# Substitutions in a nanobody against a cupin type-2 domain-containing protein

The target was a cupin type-2 domain-containing protein from Sulfolobaceae.

Target sequence: MDYYLSNISKVEKQKVPIKGSKGAYIQWLVTKNEGAHYAVRRFTLEPNGVIPMHTHKYQETVVIVKGKCKVCVADKTYELKDGDYIFIDGGVKHAFVNYDKELEFFCIIDYPDDMSIQTIDEKCD

Starting nanobody, numbered sequentially along the chain: QVQLQESGGGLVQPGGSLRLSCAASGSVSEIALMGWYRQPPGKQREWVATIYPAVPEFYADSVKGRFAISRDNAKNTVYLQMNDLKPEDTAVYYCNARTTEEESWGQGTQVTVSS

Backbone model:
């Protein structure tokens, strides 16, 4: 495939598959199915939406495009707003908490040899 | 709650093929992710393949090009087609499903690849 052109509105939202998630949705925009060596994903979190603490071998870069997000990463906590971005290396625990209005961020990940996700029983305070 | 039932394991010669099935029941509309893991004799359980509801499947490097994961949403069933089987593929194969509330596992099905 030489290129792929579409619109986000054509991609069905799916629930984030992490234990304890609430009000959190993912859309897969570009993946290996389009020939990419990475994936571009869009996340939408409702007010009070949560993606709990988890880890995985794949790296990710998160770009906030709408709203505010509390991000727990390693042993630190940050508040990100639209225009902020963060790179999270593989194996680093992280969580996203929306305590305000609707939150939207894009997420780019690579494809290591293990794409599984491990949940961590730890709160993002 | 989600219940998982694997089937299709057995004894096969090297180079042979098997198709595993994992039938999901219960709260199947809540399933956000399904996959296969395996536990070789004397080793820890390892990830094999993952399939998302509407987007791509992923594979461990050791099985790429030989294994194919697929899903039949009408039957709430996930399949693992295993081709060109090798002795190293000998393991108990476990189906896994994730919802926002729970992670569910089947009881496992034995695959033995022996000459």
């Amino acid at each position: 495939m030489d290129y792929y052109l579409s619109n986000i509105s054509k991609v069905e939202k799916q629930k984030v598959p992490i234990k304890g998630s609430k009000g959190a949705y993912i859309q897969w925009l570009v993946t290996k199915n389009e020939g990419a060596h990475y994936a571009v994903r869009r996340f939408t979190l409702e007010p009070n939406g949560v993606i709990p603490m988890h880890t995985h071998k794949y790296q990710e870069t998160v770009v906030i495009v709408k709203g505010k997000c509390k991000v727990c990463v390693a042993d630190k906590t940050y508040e990100l707003k639209d225009g902020d971005y963060i790179f999270i290396d593989g194996g680093v625990k992280h969580a996203f908490v929306n305590y305000d209005k609707e939150l939207e961020f894009f997420c780019i990940i690579d494809y290591p040899d293990d794409m599984s996700i491990q949940t961590i029983d730890e709160k993002c305070d | 709650q989600v219940q998982l039932q694997e089937s299709g394991g057995g004894l096969v010669q090297p180079g042979g093929s098997l198709r595993l099935s994992c039938a999901a029941s219960g709260s199947v509309s809540e399933i956000a992710l399904m996959g296969w893991y395996r536990q070789p004799p004397g080793k820890q359980r390892e990830w094999v393949a993952t399939i998302y509801p509407a987007v791509p499947e992923f594979y461990a490097d050791s099985v790429k090009g030989r294994f194919a994961i697929s899903r039949d949403n009408a039957k709430n069933t996930v399949y693992l087609q295993m081709n060109d089987l090798k002795p190293e593929d000998t393991a108990v194969y476990y189906c896994n499903a994730r919802t926002t509330e729970e992670e569910s596992w089947g009881q496992g099905t034995q695959v033995t690849v022996s000459s």

Every structure, and every gain, loss or tie described here, was estimated by computation rather than measured.

## Round 1: Y52D

The binder's Y52, in CDR2, rested against W28 on a strand of the target. With aspartate in its place, the nanobody was predicted to bind far more weakly than the parent sequence, which at this point was the starting design.

The variant could not be placed reliably on the target. A tyrosine ring offers a tryptophan a broad, mostly nonpolar face, whereas aspartate is short, charged and costly to remove from water. The loss of that aromatic contact was the likely cause, and Y52 stayed.

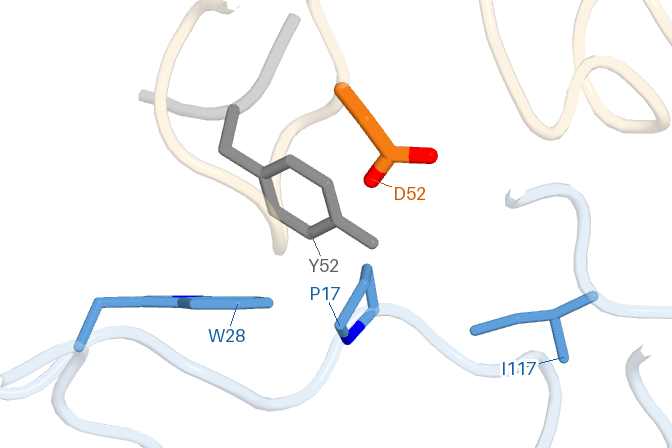
Y52D is shown near target P17, W28 and I117, with the old side chain in gray, the new one in orange and target residues in blue. Each close-up shows one of several predicted models, with close polar atoms joined by dashes; some don't hold up in repeat predictions, and the text doesn't count them.

## Round 2: Y59R

Y59, also in the binder's CDR2, only grazed the target's loop residue D113. Replacing it with arginine gave a design that was inferior by the score, and the substitution was dropped.

R59 was just as marginal a neighbor of D113 and formed no salt bridge. The contacts did not explain the decline, but they showed that an opposite charge nearby does not guarantee an ion pair.

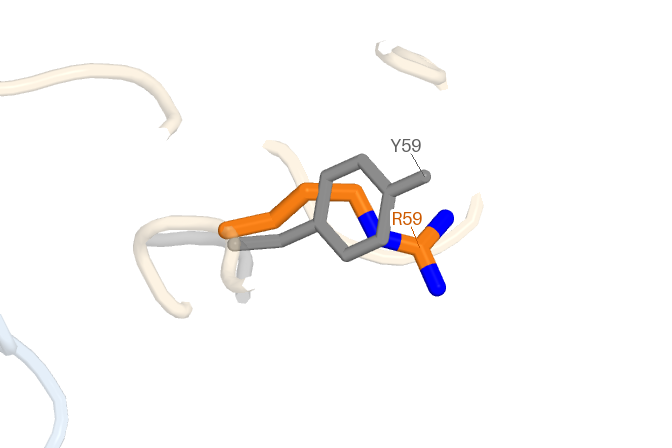
This close-up shows Y59R, with no target residue near enough to be drawn.

## Round 3: T100V

In CDR3, the binder's T100 leaned on target K15 and shared a backbone-to-backbone hydrogen bond with target G20. Changing it to valine was predicted to weaken binding greatly.

No dependable model of the complex emerged. Valine has nearly the shape of threonine but carries a methyl in place of the hydroxyl, so the polar group may have mattered beside this target loop. The parent sequence was kept.

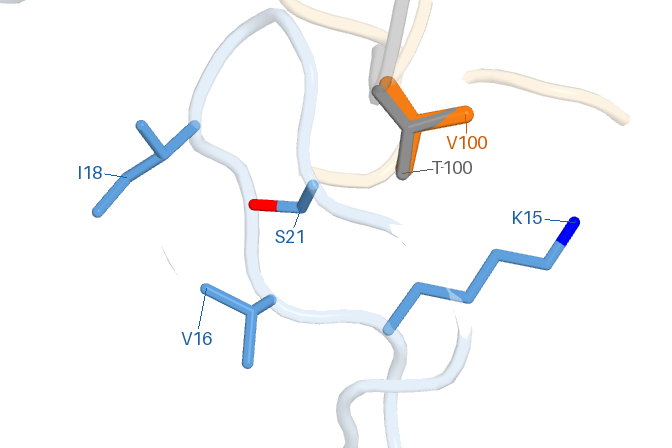
T100V is shown with target K15, V16, I18 and S21.

## Round 4: L33K and P56R

The binder's L33, in CDR1, lay against target P17, while its P56, in CDR2, brushed target T31 and N33. They became lysine and arginine, respectively. The double variant was far inferior by the score, and neither substitution was retained.

Its position on the target was uncertain. Lysine may have been a poor partner for the nonpolar ring of P17, or removing proline may have loosened CDR2. The two effects could not be separated.

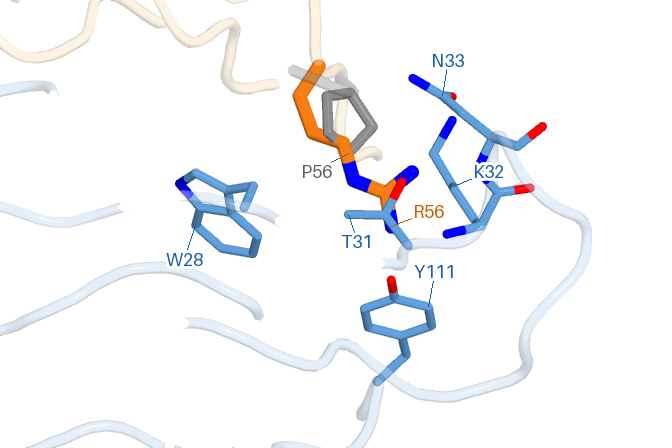
P56R is shown near target W28, T31, K32, N33 and Y111, with the variant laid onto the parent's pose.

## Round 5: P53I

The binder's P53 sat in CDR2 against Q14, in a target loop. Isoleucine here led to much weaker predicted binding, so the parent sequence stood.

The prediction did not settle on a trustworthy arrangement, leaving no new contacts to inspect. A branched, purely nonpolar side chain may have been ill suited to the polar surroundings of Q14.

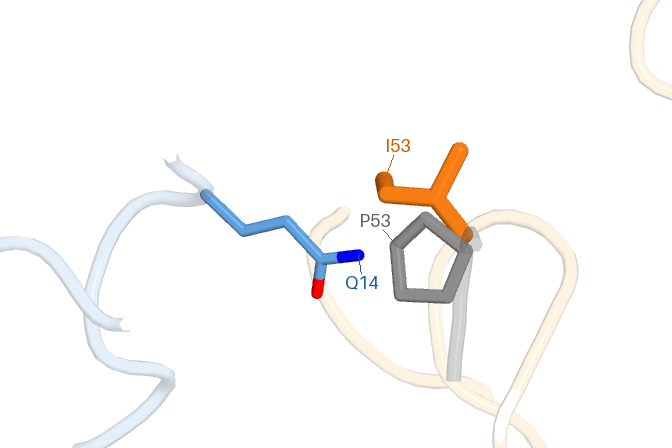
P53I is shown beside target Q14.

## Round 6: P53G and F58Y

This round paired glycine at binder position 53, where proline touched target Q14, with tyrosine at position 58. The original F58, in CDR2, nestled among target W28, Y111 and M115. By the score, the pair was far inferior to the parent sequence and was discarded.

The binding geometry was unresolved. Glycine could have made the loop too mobile, and the tyrosine hydroxyl could have been hard to accommodate in a hydrophobic cluster. Either or both might have been responsible.

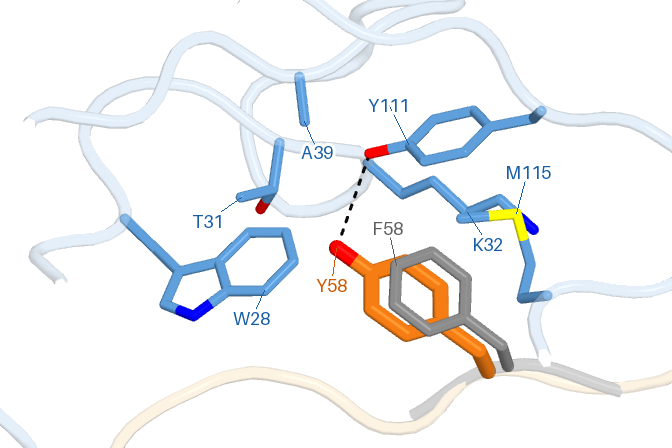
F58Y is shown with target W28, T31, K32, A39, Y111 and M115.

## Round 7: A32V and E57D

The binder's A32, in CDR1, contacted target P17, and its E57, in CDR2, made a hydrogen bond involving the backbone with the target's helical K32. With valine and aspartate at these positions, the nanobody was predicted to bind more weakly.

V32 reached target K15 as well as P17, but D57, shorter than glutamate by one carbon, lost the hydrogen bond and hardly met target K32. That loss or crowding by valine may have outweighed the added contact. Both substitutions were left behind.

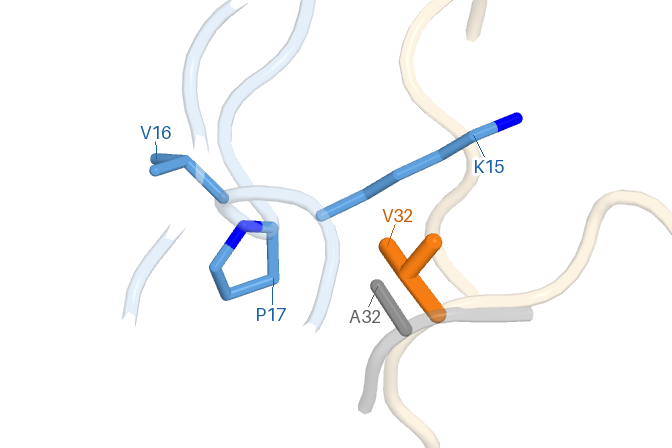
A32V is shown with target K15, V16 and P17.

## Round 8: F58V

Here the binder's F58, the partner of target W28, Y111 and M115, was changed on its own to valine. Predicted binding fell steeply, and phenylalanine was kept.

The variant had no reliable placement. Valine is hydrophobic but probably too small to span two aromatic rings and a methionine. Together with round 6, this suggested that the site was particular about size and shape.

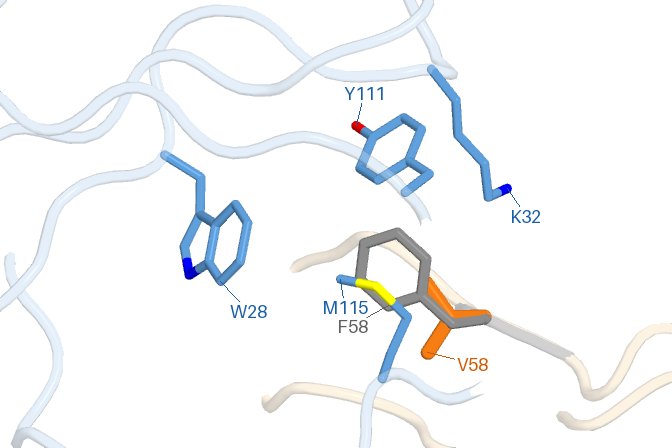
F58V is shown near target W28, K32, Y111 and M115, with the variant laid onto the parent's pose.

## Round 9: A54T

A54, in the binder's CDR2, made only a glancing contact with target Q14. The threonine variant proved far inferior by the score and was set aside.

No convincing complex was obtained, and so slight an original contact did not explain so large an effect. One possibility was that threonine, which branches close to the backbone, disturbed the shape of the loop.

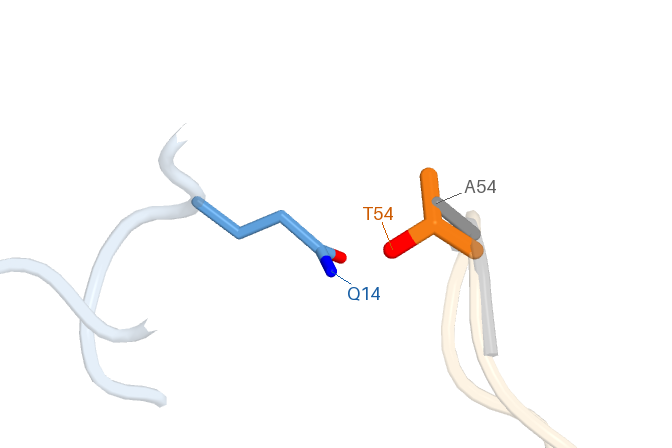
A54T is shown beside target Q14, with the variant laid onto the parent's pose.

## Round 10: A32G and V55G

The binder's A32 touched target P17, and its V55, in CDR2, touched target W28. Both became glycine. This variant was predicted to bind more tightly and became the new parent sequence.

G32 kept only faint contact with P17, and G55 exchanged the W28 contact for a backbone hydrogen bond to target Q14. Elsewhere, binder Y52 gained a contact with P17, while binder T100 lost its contact with target K15. Glycine permits backbone angles that other residues resist, so the loops may have settled into a closer fit. Neither substitution was tested alone, and the credit belonged to the pair.

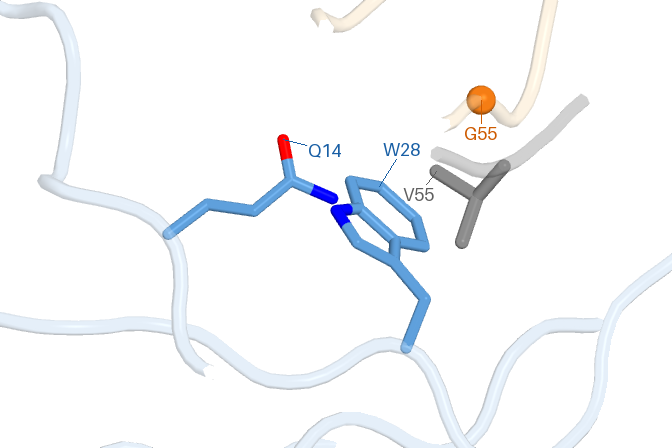
V55G is shown with target Q14 and W28.

## Round 11: Y52W

In the new parent sequence, binder Y52 lay against both P17 and W28 of the target. Tryptophan at this position was superior by the score and was carried forward.

W52 preserved both contacts and added target Q14 and the strand residue I26. The binder's A54 also came to rest against Q14 and formed a backbone hydrogen bond with it. The larger ring probably covered more of this mostly nonpolar patch. That reading fitted round 1, in which a small, charged residue had the opposite effect.

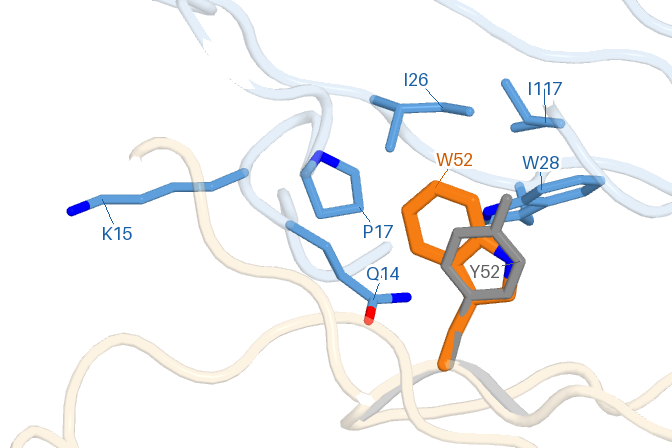
Y52W is shown with target Q14, K15, P17, I26, W28 and I117.

## Round 12: T100V

Valine was tried at binder position 100 in the updated parent sequence, where T100 bonded to the backbone of target G20 and touched target S21. The variant was predicted to bind more weakly, though the drop was smaller than in round 3.

V100 retained the hydrogen bond, which needed only main-chain atoms, but lost the S21 contact. With the same direction of effect in two backgrounds, the hydroxyl of threonine seemed to suit this loop better than a methyl. T100 stayed.

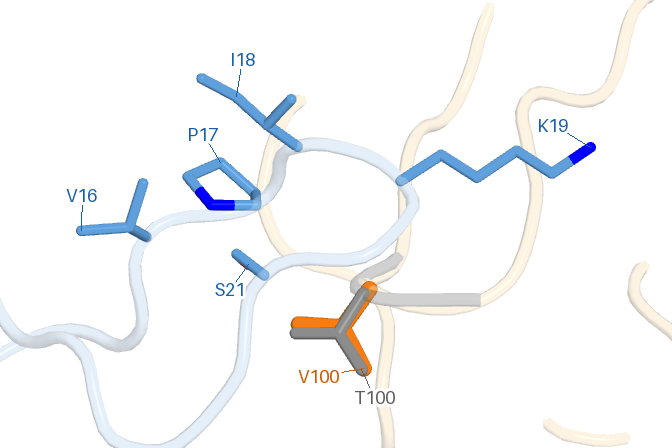
T100V is shown with target V16, P17, I18, K19 and S21.

## Round 13: P53R

By now the binder's P53 only skimmed target Q14. Substituting arginine gave tighter predicted binding, and this variant took over as the parent sequence.

R53 formed a salt bridge with target E12 and a backbone hydrogen bond with Q14. Binder W47, in the framework, gained a contact with target D113, while binder T100 lost the one with S21. The long, positive side chain probably helped by reaching an acidic partner, something neither isoleucine nor glycine could offer. Those residues had been tried in the starting sequence, however, so the intervening substitutions may also have mattered.

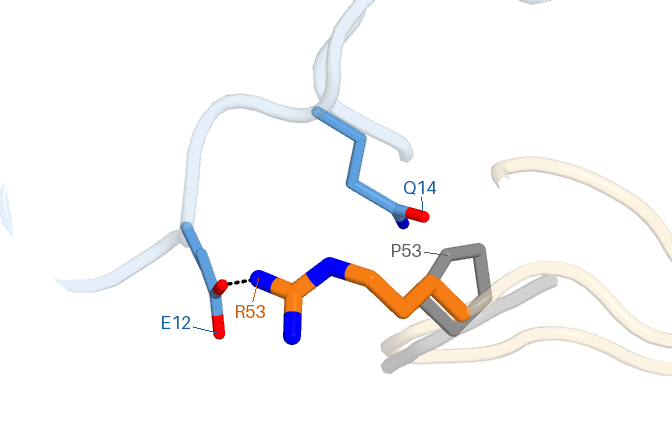
P53R is shown with target E12 and Q14.

## Round 14: E30Y

The binder's E30, in CDR1, rested against target K15. With tyrosine there, the design was about level with the parent sequence by the score.

Y30 maintained the contact and added a hydrogen bond to the backbone of K15. That bond may simply have offset the removal of a negative charge near a lysine. The substitution was not adopted.

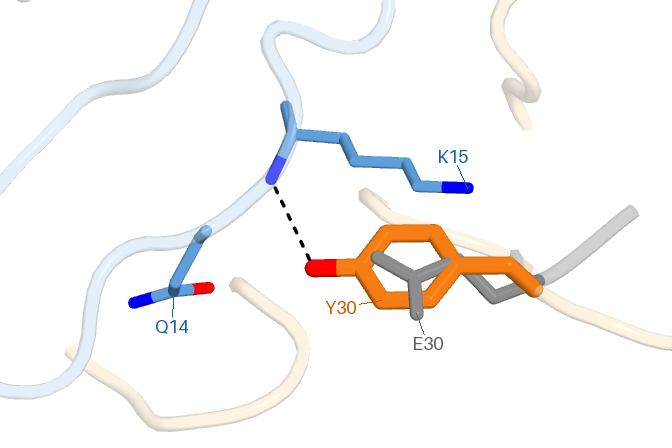
E30Y is shown with target Q14 and K15.

## Round 15: E101Q

E101, in the binder's CDR3, lay at the fringe of the interface in slight contact with target K19. Glutamine left predicted binding essentially unchanged.

Q101 was equally peripheral to K19. The charge at this position apparently contributed little, as is common for side chains that stay surrounded by water. The parent sequence kept E101.

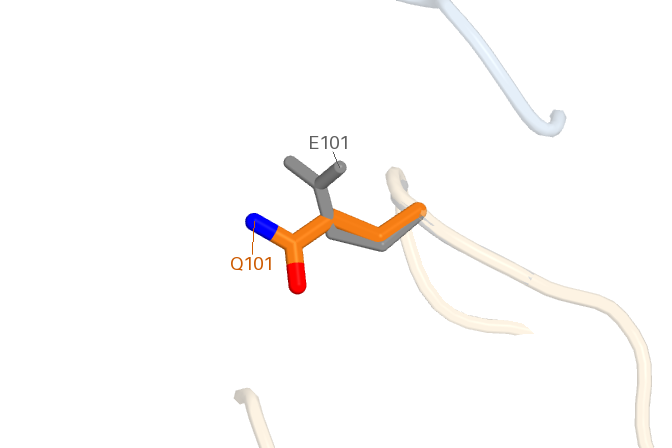
This close-up shows E101Q, with no target residue within drawing range.

## Round 16: A54Q and R98M

The binder's A54 touched target Q14 and made a backbone hydrogen bond with it. Its R98, in CDR3, lay against target P17 and hydrogen-bonded to the backbone of target I117. Changing them to glutamine and methionine produced a design comparable to the parent sequence by the score.

Q54 kept both interactions with Q14. M98 gave up the I117 bond but touched target P17, I18 and T119. Elsewhere, binder R53 lost its hydrogen bond to Q14, and binder P56 lost contact with target T31. Added nonpolar contact may have balanced the lost bonds, although the individual effects were unknown. Neither substitution was carried forward.

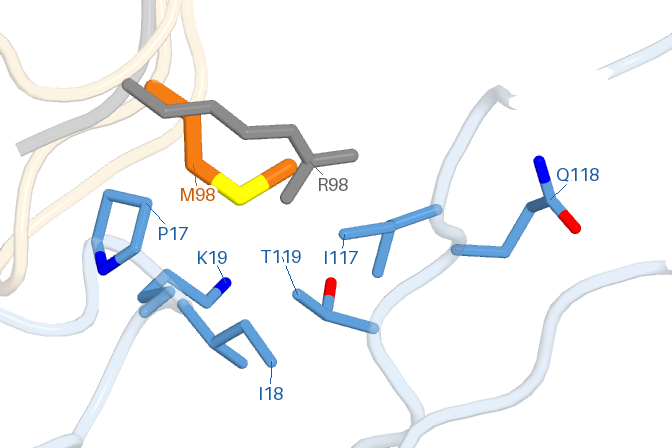
R98M is shown with target P17, I18, K19, I117, Q118 and T119.

## The resulting nanobody

The best design overall came from round 13 and carried A32G, Y52W, P53R and V55G. It was predicted to bind far more tightly than the starting nanobody, and its interface was modelled with confidence.

Final sequence: QVQLQESGGGLVQPGGSLRLSCAASGSVSEIGLMGWYRQPPGKQREWVATIWRAGPEFYADSVKGRFAISRDNAKNTVYLQMNDLKPEDTAVYYCNARTTEEESWGQGTQVTVSS

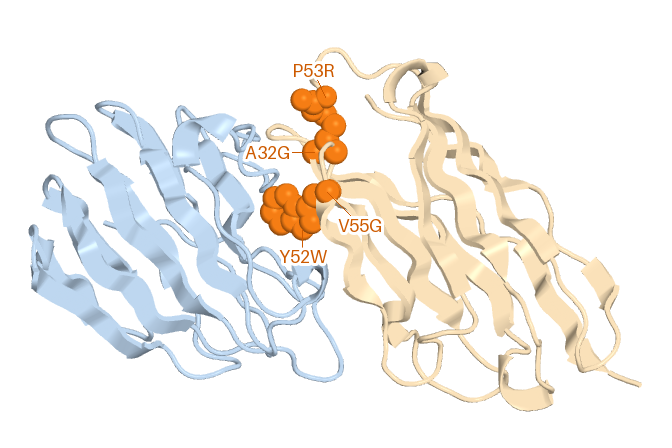
The final complex is shown with the target in pale blue, the binder in pale orange and the side chains that differ from the start as orange spheres.

## What this target wants from a binder

The predictions favored an interface centered on CDR2, with aromatic side chains on the target's nonpolar surface. Tryptophan at binder position 52 covered target P17, I26 and W28, and phenylalanine at 58 met target W28, Y111 and M115. Around target E12 and Q14, they favored polar interactions: arginine at 53 for the salt bridge, and backbone hydrogen bonds from positions 53 to 55. Glycines at binder positions 32 and 55 were favored as a pair.

Other binder residues supported this center in the final model. T100, preferred over valine, held the target loop at K15 and G20, while L33 and R98 met target P17 and R98 also bonded to target I117. The framework residues W47, Y37 and D61 lay along target D113 to S116, though they were never varied.

The predictions argued against aspartate at binder position 52, valine at 58 or 100, isoleucine at 53, threonine at 54 and arginine at 59. The pairs L33K with P56R, P53G with F58Y, and A32V with E57D were also disfavored. Extra contacts alone did not ensure a predicted gain, and the substitutions at positions 30 and 101 on the rim made little difference.